# Reading a nanobody interface with a YdhG-like protein

The target is a YdhG-like domain-containing protein from Actinomycetes: MGKPQTVDEYIGGFAGQGRELLEQVRALVLDAVPAASEAIKWGHPAWVHPSGTILFMVSGHTKHANVVFTPSTREAFDADLADFATGKGSVKLPYGRPVPGDLLRRMMAFRVREHEDDGVLWM

The starting binder is a 117-residue nanobody: QWQLVESGGGLVQAGGSLRLSCTASGFTVSLYYIGWYRQTAGNEREWVAFITSDGRTSYADSVKGRFTISRDNAKNTVYLQMNSLKPEDTAVYYCAAKPAGSYRLSWGQGTPVTVSS

Predicted structure:
Amino acid sequence: MGKPQTVDEYIGGFAGQGRELLEQVRALVLDAVPAASEAIKWGHPAWVHPSGTILFMVSGHTKHANVVFTPSTREAFDADLADFATGKGSVKLPYGRPVPGDLLRRMMAFRVREHEDDGVLWM
Amino acid sequence: QWQLVESGGGLVQAGGSLRLSCTASGFTVSLYYIGWYRQTAGNEREWVAFITSDGRTSYADSVKGRFTISRDNAKNTVYLQMNSLKPEDTAVYYCAAKPAGSYRLSWGQGTPVTVSS
């Protein structure tokens, strides 16, 4: 009924392929960026670096999820993302298609390094 | 069941050094994220440093160049070497981990550090 306050509650509001995709992304983050903490920001899951900055977010929709990075991270992977629908910082992941785990892991690592090495904040 | 136990805290003069230890039981430290955090009264816990399973380390800006995190797998222990200590480093220091598929940090009991001027 109320807005989710945890990633568990957020994912619990999804079923079927949407829930499966969100669970896969969550598990991928735990493996790729174990230092990150989970949060809900503006109603959606966010992963937060120990320094306090948001690293990336996910939002679930009717037929797809968006995984959202900084514009600099998303742009660094333009060639690898040629077959995906993208926004300024986002990558659209249609439900029912394989999660591009290796690609997302590389993007997550890039985002972490740009923050830690170059001080890039969330926006 | 697993535990983290911090030790090595105490009273030290500014400019001095301390080595904190975080010893684990019930899990292998080299397989997981281990972070050091600190907290002063009335404030939120502040991240200090971490080490990941593949050995990557990172430090908060306030401690870079002064603190070093390391791991001794034979002793199942993670260390925080704190050099050039300042009164501002006075805090209770905690280690934390995400063992075995947990999405949440699990914490040790804390070890107090006081740096006098």

Numbering is sequential along each chain and follows no antibody scheme. The site includes the target loops P34–A36 and H49–S51, strand residue E38, and helical residues such as R26, L30 and E116. All three of the binder's CDR loops take part, while its framework residue W47 rests against the H49–S51 loop.

Every structure and outcome here comes from a computational prediction, with no assay behind it. Each variant is made from, and compared with, the best design so far, called the working design.

## 1. K98Y

Q: Binder K98, in CDR3, hydrogen-bonds to the backbone of target P34 and A36. Is the K98Y variant predicted to be the better binder?

A: No, it is predicted to be far worse, and K98 stays. The variant has no reliable bound pose. A bulky tyrosine probably cannot reproduce the bonds that lysine's flexible, charged tip offers to backbone carbonyls.

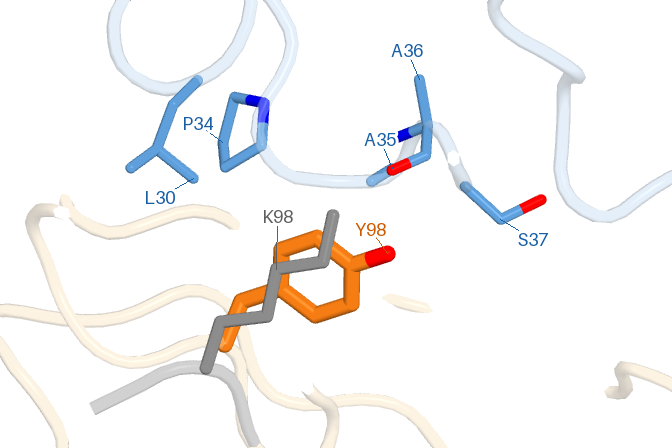
K98Y is overlaid on the working design's pose, with the old side chain gray, the new one orange, and target L30 and P34–S37 blue. Dashes in these pictures mark polar contacts in a single prediction; only those that persist from model to model count as bonds in the text.

## 2. Y103F

Q: Binder Y103, in CDR3, lies against target R26, L30 and E38. By your best estimate, does Y103F strengthen, weaken or preserve binding?

A: It strengthens predicted binding and enters the working design. F103 keeps L30 and E38, leaves R26, and gains target V29 and W47. Losing the hydroxyl may let the ring settle against this largely nonpolar patch.

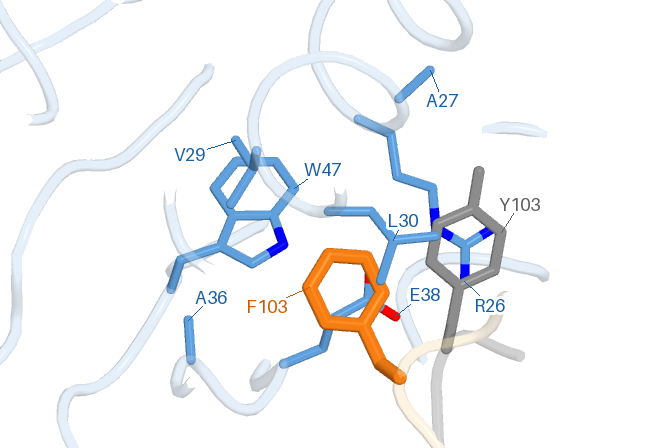
Y103F is shown with target R26, V29, L30, E38 and W47.

## 3. T52I

Q: Binder T52, in CDR2, touches target P34. Is T52I expected to enhance or reduce affinity?

A: It is expected to enhance affinity and is carried forward. I52 touches the same proline, so the gain plausibly comes from a better chemical match: a hydrocarbon side chain suits the nonpolar ring.

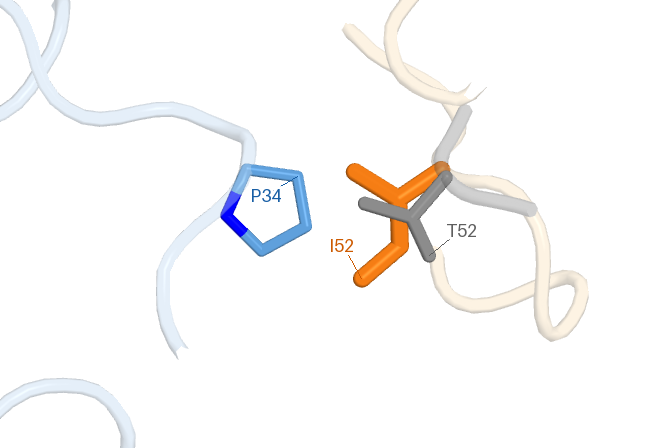
T52I is shown beside target P34.

## 4. A100P

Q: Binder A100, in CDR3, makes no consistent contact with the target. How does A100P affect the computed favourability of binding?

A: It goes down sharply in the model, so A100 stays. Proline makes no lasting contact either, and the contacts leave the drop unexplained. Its restricted backbone may distort the loop that carries binder K98 and F103.

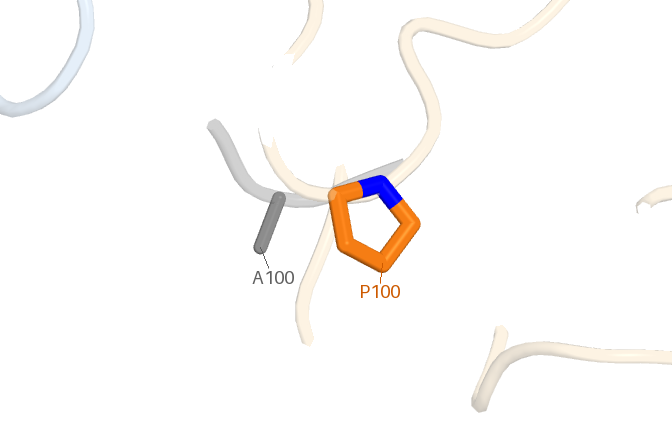
A100P is shown with no target residue close enough to draw.

## 5. P99G

Q: Binder P99, also in CDR3, has no regular partner on the target. Is predicted binding impaired by P99G?

A: Yes, severely, and P99 is retained. The model cannot place the variant with confidence. Replacing rigid proline with flexible glycine may loosen a loop shape that positions the neighbouring K98.

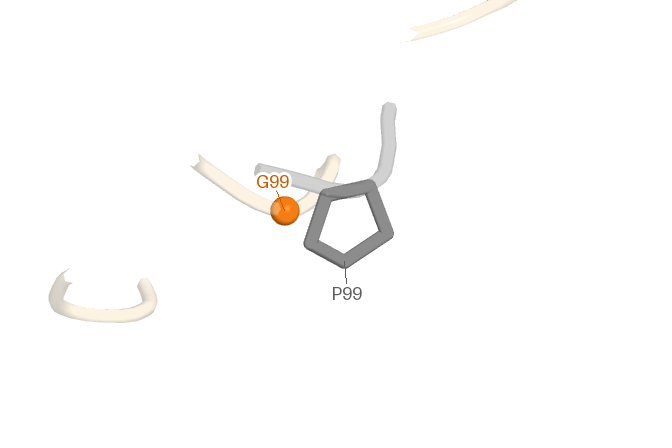
P99G is overlaid on the working design's pose, with no target residue near enough to draw.

## 6. F50I

Q: Binder F50, in CDR2, rests on target A35 and P50. Is the F50I variant predicted to bind better?

A: No, it is predicted to bind much worse and is set aside. No dependable pose emerges. Phenylalanine spans two target loops, and the shorter, branched isoleucine probably cannot cover the same surface.

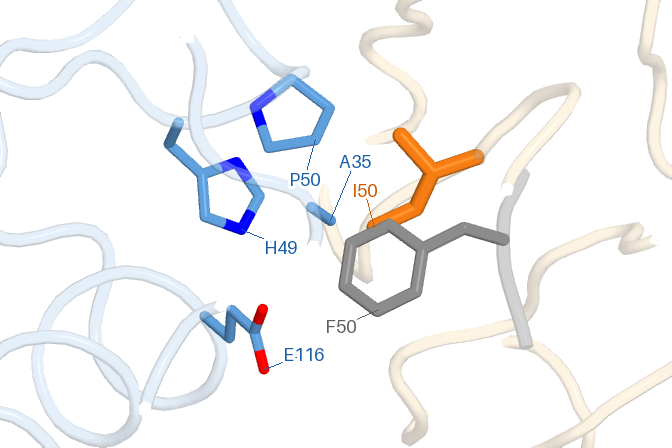
F50I is shown with target A35, H49, P50 and E116.

## 7. Y32K

Q: Binder Y32, in CDR1, contacts target P34. Would you estimate that Y32K strengthens, weakens or preserves binding?

A: It strengthens binding, by the model's estimate, and joins Y103F and T52I in the working design. K32 still touches P34 and adds a salt bridge to target D31. Lysine seems to do two jobs, supplying carbon for the proline and positive charge for the aspartate.

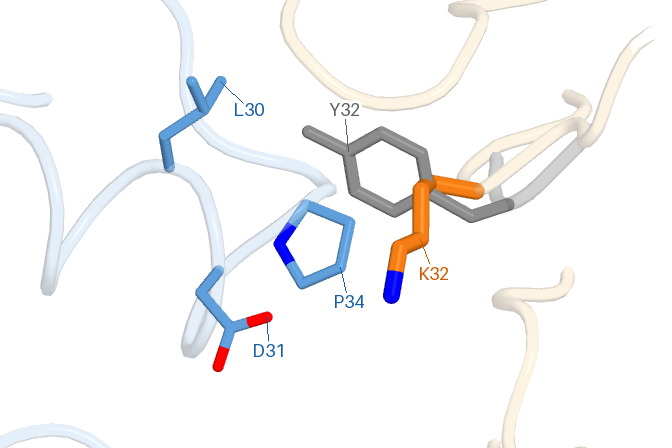
Y32K is shown with target L30, D31 and P34.

## 8. F50K

Q: The ring of binder F50 sits against target A35 and P50. Is F50K expected to be affinity-enhancing or affinity-reducing?

A: It is expected to be strongly reducing, so F50 remains. The variant's placement is uncertain. Alanine and proline offer no countercharge, so lysine likely pays for shedding water while also giving up the ring's packing.

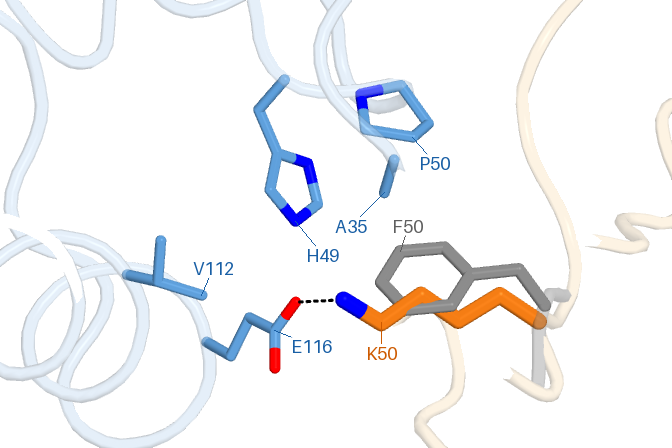
F50K is shown with target A35, H49, P50, V112 and E116.

## 9. F103M

Q: Binder F103 nestles against target V29, L30, E38 and W47. How does F103M affect the modelled favourability of binding?

A: It goes down, and the working design is unchanged. M103 keeps L30 and E38 but loses target V29 and W47. Binder K98 also loses a hydrogen bond that it makes to the target A35 backbone in the working design. A flexible chain may fill this patch less well than a flat ring.

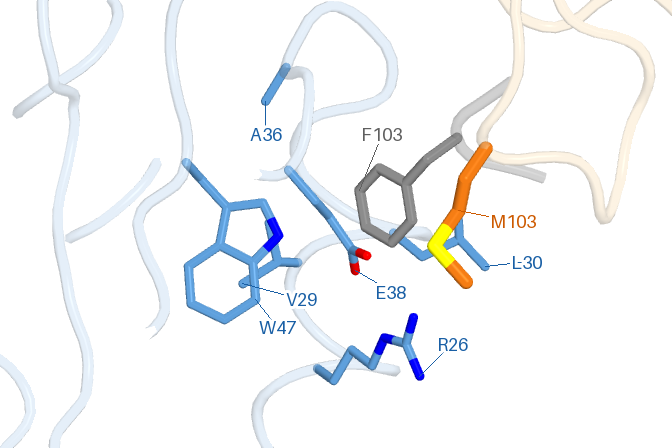
F103M is shown with target V29, L30, E38 and W47.

## 10. I52T

Q: Binder I52 leans on target P34. Is predicted binding impaired by I52T, which restores the starting residue?

A: Yes, it is impaired, and I52 stays. Threonine still reaches P34. The result agrees with variant 3, now with K32 present, and supports the inference that this contact favours a nonpolar partner.

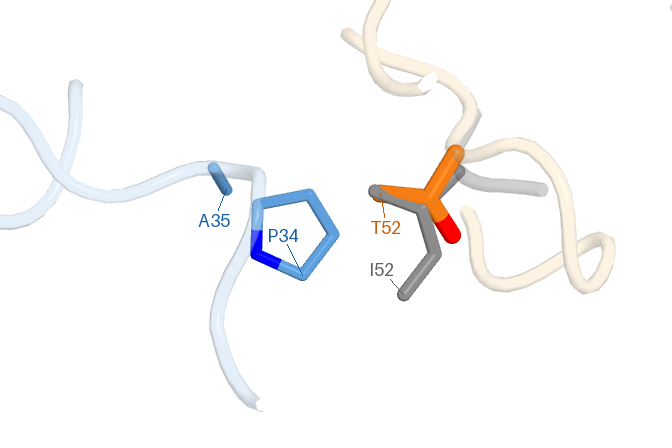
I52T is shown beside target P34 and A35.

## 11. I52L

Q: Binder I52 has target P34 as its packing partner. Is the I52L variant predicted to be the better binder?

A: No, it is predicted to be comparable, and the working design keeps isoleucine. L52 also touches P34. The two residues share size and hydrophobicity, and the exact branch point appears to matter little.

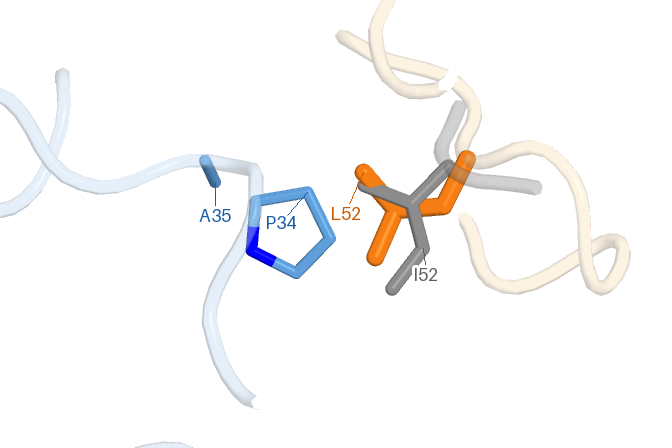
I52L is shown beside target P34 and A35.

## 12. K98Y

Q: Binder K98 now hydrogen-bonds to the backbone of target P34, A35 and A36. In this setting, would you estimate that K98Y strengthens, weakens or preserves binding?

A: It greatly weakens predicted binding and is again dropped. As before, the model finds no trustworthy pose. The gains elsewhere apparently cannot replace lysine's hold on this loop.

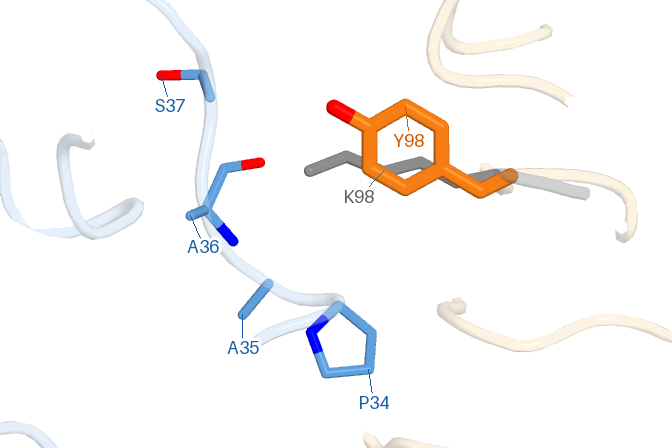
K98Y is overlaid on the working design's pose beside target P34, A35, A36 and S37.

## 13. S58N

Q: Binder S58, in CDR2, touches target E116. Is S58N expected to enhance or reduce affinity?

A: It is expected to do neither, so S58 stays. N58 makes the same contact with E116, suggesting that there is room for a somewhat larger polar side chain but little to gain from it.

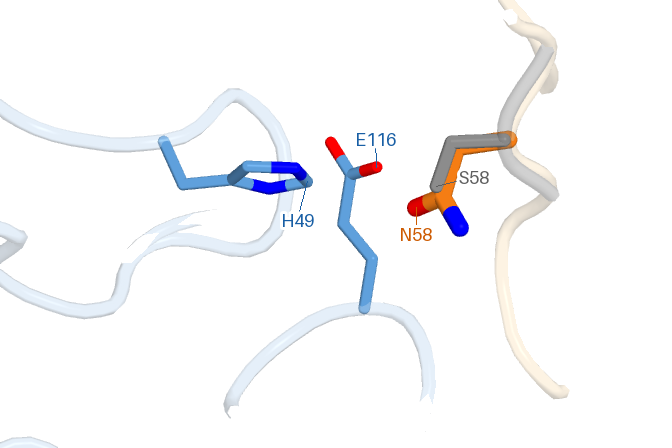
S58N is shown with target H49 and E116.

## 14. F103N

Q: Binder F103 contacts target V29, L30, E38 and W47. How is the computed favourability of binding affected by F103N?

A: It is about unchanged, and F103 is kept. N103 touches only E38, to which it forms a hydrogen bond, while binder K98 loses its bond to target A35. The new polar interaction may offset these losses, making it an alternative to broad nonpolar packing.

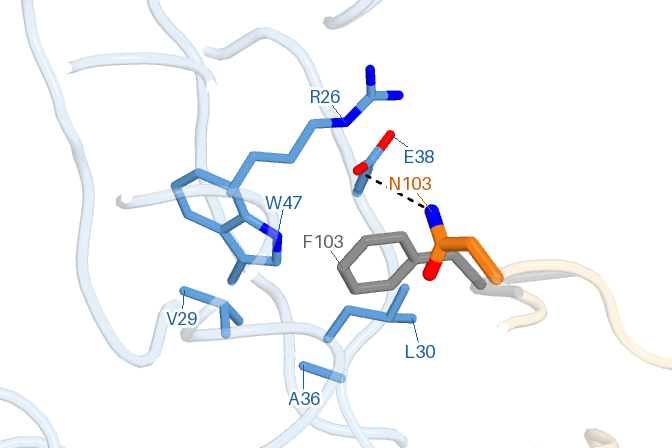
F103N is shown with target V29, L30, E38 and W47.

## 15. Y33W

Q: Binder Y33, in CDR1, lies across target P34, A35 and P50. Is modelled binding impaired by Y33W?

A: Yes, heavily, and Y33 remains. W33 keeps P34 and A35 but no longer meets P50. The larger ring system may fit poorly where the two target loops meet, so aromatic character alone seems insufficient.

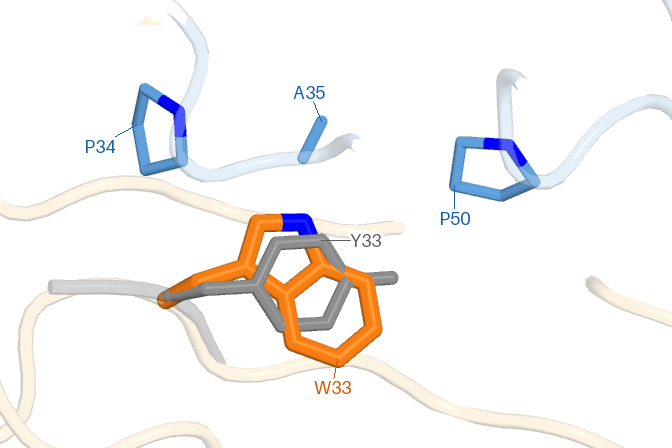
Y33W is shown with target P34, A35 and P50.

## 16. I52M

Q: Binder I52 sits against target P34. Is the I52M variant predicted to bind better?

A: No, it is predicted to be far worse and is discarded. M52 touches both P34 and A35, but binder R56 loses its salt bridge to target D117. The longer side chain may shift CDR2, gaining a local contact at the expense of a more valuable one.

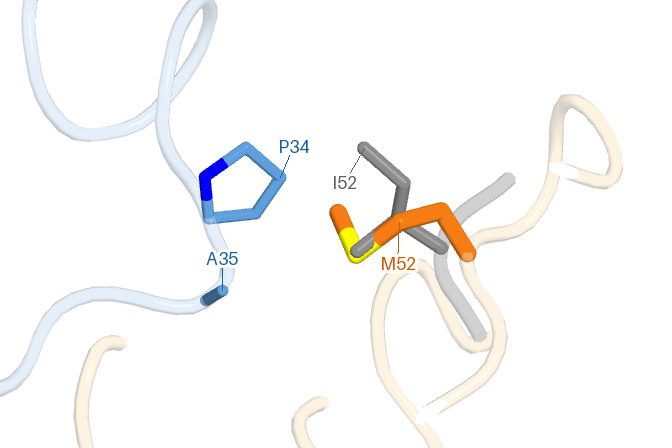
I52M is shown beside target P34 and A35.

## 17. F50R

Q: Binder F50 covers target A35 and P50. What is your best estimate: does F50R strengthen, weaken or preserve binding?

A: It weakens binding greatly, by the model's estimate, and F50 stays. No convincing complex is predicted. Although target E116 is nearby, arginine fails as lysine and isoleucine do, which suggests a need for a broad, uncharged ring.

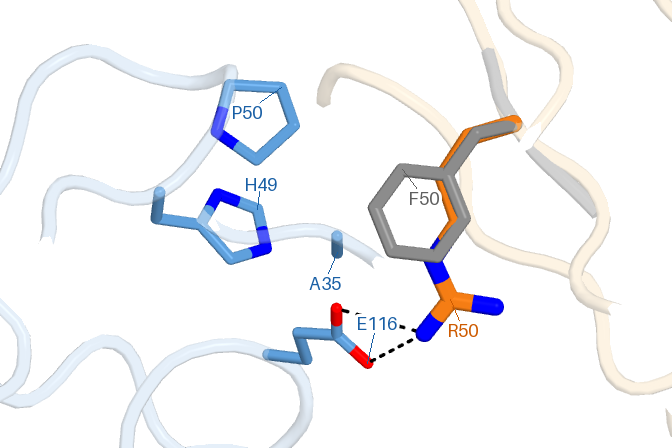
F50R is shown with target A35, H49, P50 and E116.

## 18. K98T

Q: Binder K98 donates hydrogen bonds to the target backbone at P34, A35 and A36. Is K98T expected to raise or lower affinity?

A: It is expected to lower affinity steeply, so K98 is retained. The bound pose becomes uncertain. Threonine can donate a hydrogen bond but is probably too short, and like tyrosine it lacks lysine's charged tip.

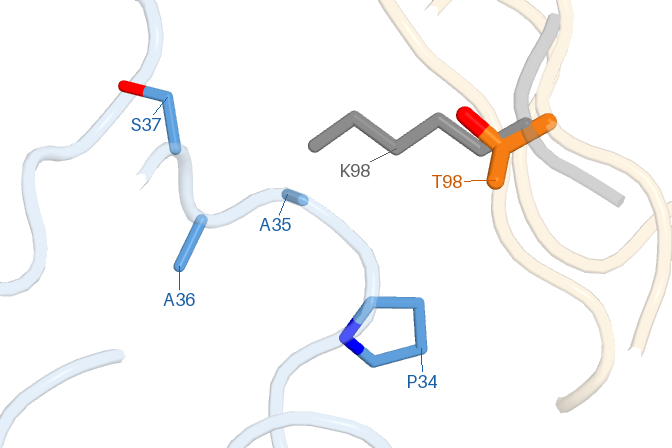
K98T is overlaid on the working design's pose beside target P34, A35, A36 and S37.

## 19. F103L

Q: Binder F103 presses against target V29, L30, E38 and W47. What does F103L do to the predicted favourability of binding?

A: It goes down, and F103 stays. Like methionine, leucine keeps only L30 and E38, and the bond from binder K98 to target A35 disappears. Asparagine shares these losses yet holds level, so leucine probably suffers from having no hydrogen bond to E38 in exchange.

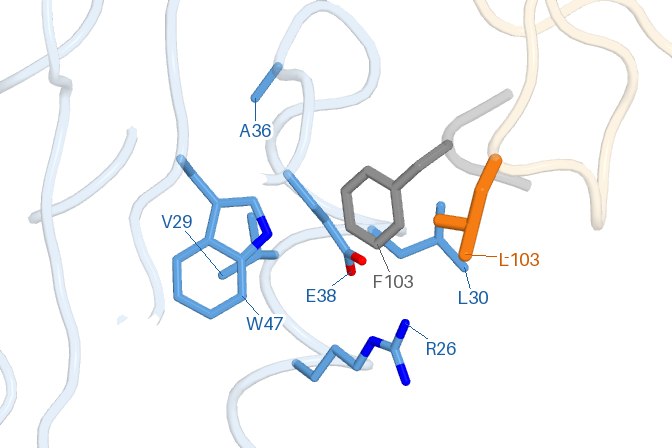
F103L is shown with target V29, L30, E38 and W47.

## What this target wants from a binder

The best design overall carries Y32K, T52I and Y103F. It is predicted to bind far better than the starting nanobody, and its interface is modelled with confidence.

Its sequence is: QWQLVESGGGLVQAGGSLRLSCTASGFTVSLKYIGWYRQTAGNEREWVAFIISDGRTSYADSVKGRFTISRDNAKNTVYLQMNSLKPEDTAVYYCAAKPAGSFRLSWGQGTPVTVSS

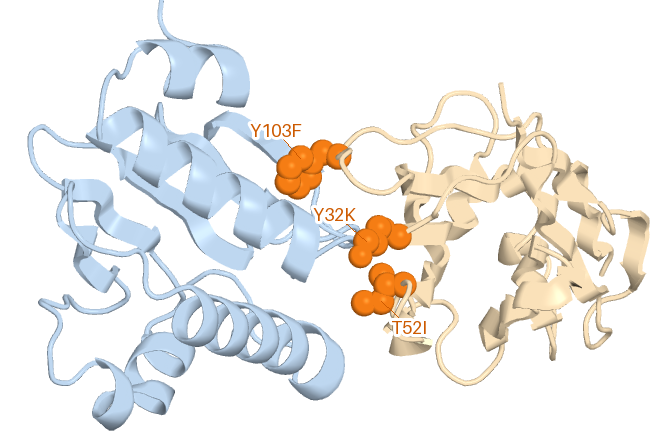
The whole final complex shows the target in pale blue and the binder in pale orange, with side chains that differ from the start as orange spheres.

The predictions favour a binder built around the target's P34–A36 loop. Binder K98 bonds to its backbone, while Y33 and F50 link it to target P50, and every replacement tried at these three positions is far worse. Alongside them, the predictions favour lysine at binder position 32 to pair with target D31, and a branched hydrophobic residue, isoleucine or leucine, at position 52.

At binder position 103, they favour phenylalanine reaching target V29 and W47, with asparagine bonded to E38 as a comparable option. Position 58 accepts serine or asparagine. Binder R56 pairs with target E116 and D117, and binder W47 covers target H49–S51, though no variant tests either residue directly.

The predictions argue against isoleucine or a positive charge at binder position 50, tryptophan at 33, threonine or methionine at 52, and tyrosine, methionine or leucine at 103. They also favour keeping P99 and A100, which may shape CDR3 even without a lasting contact with the target.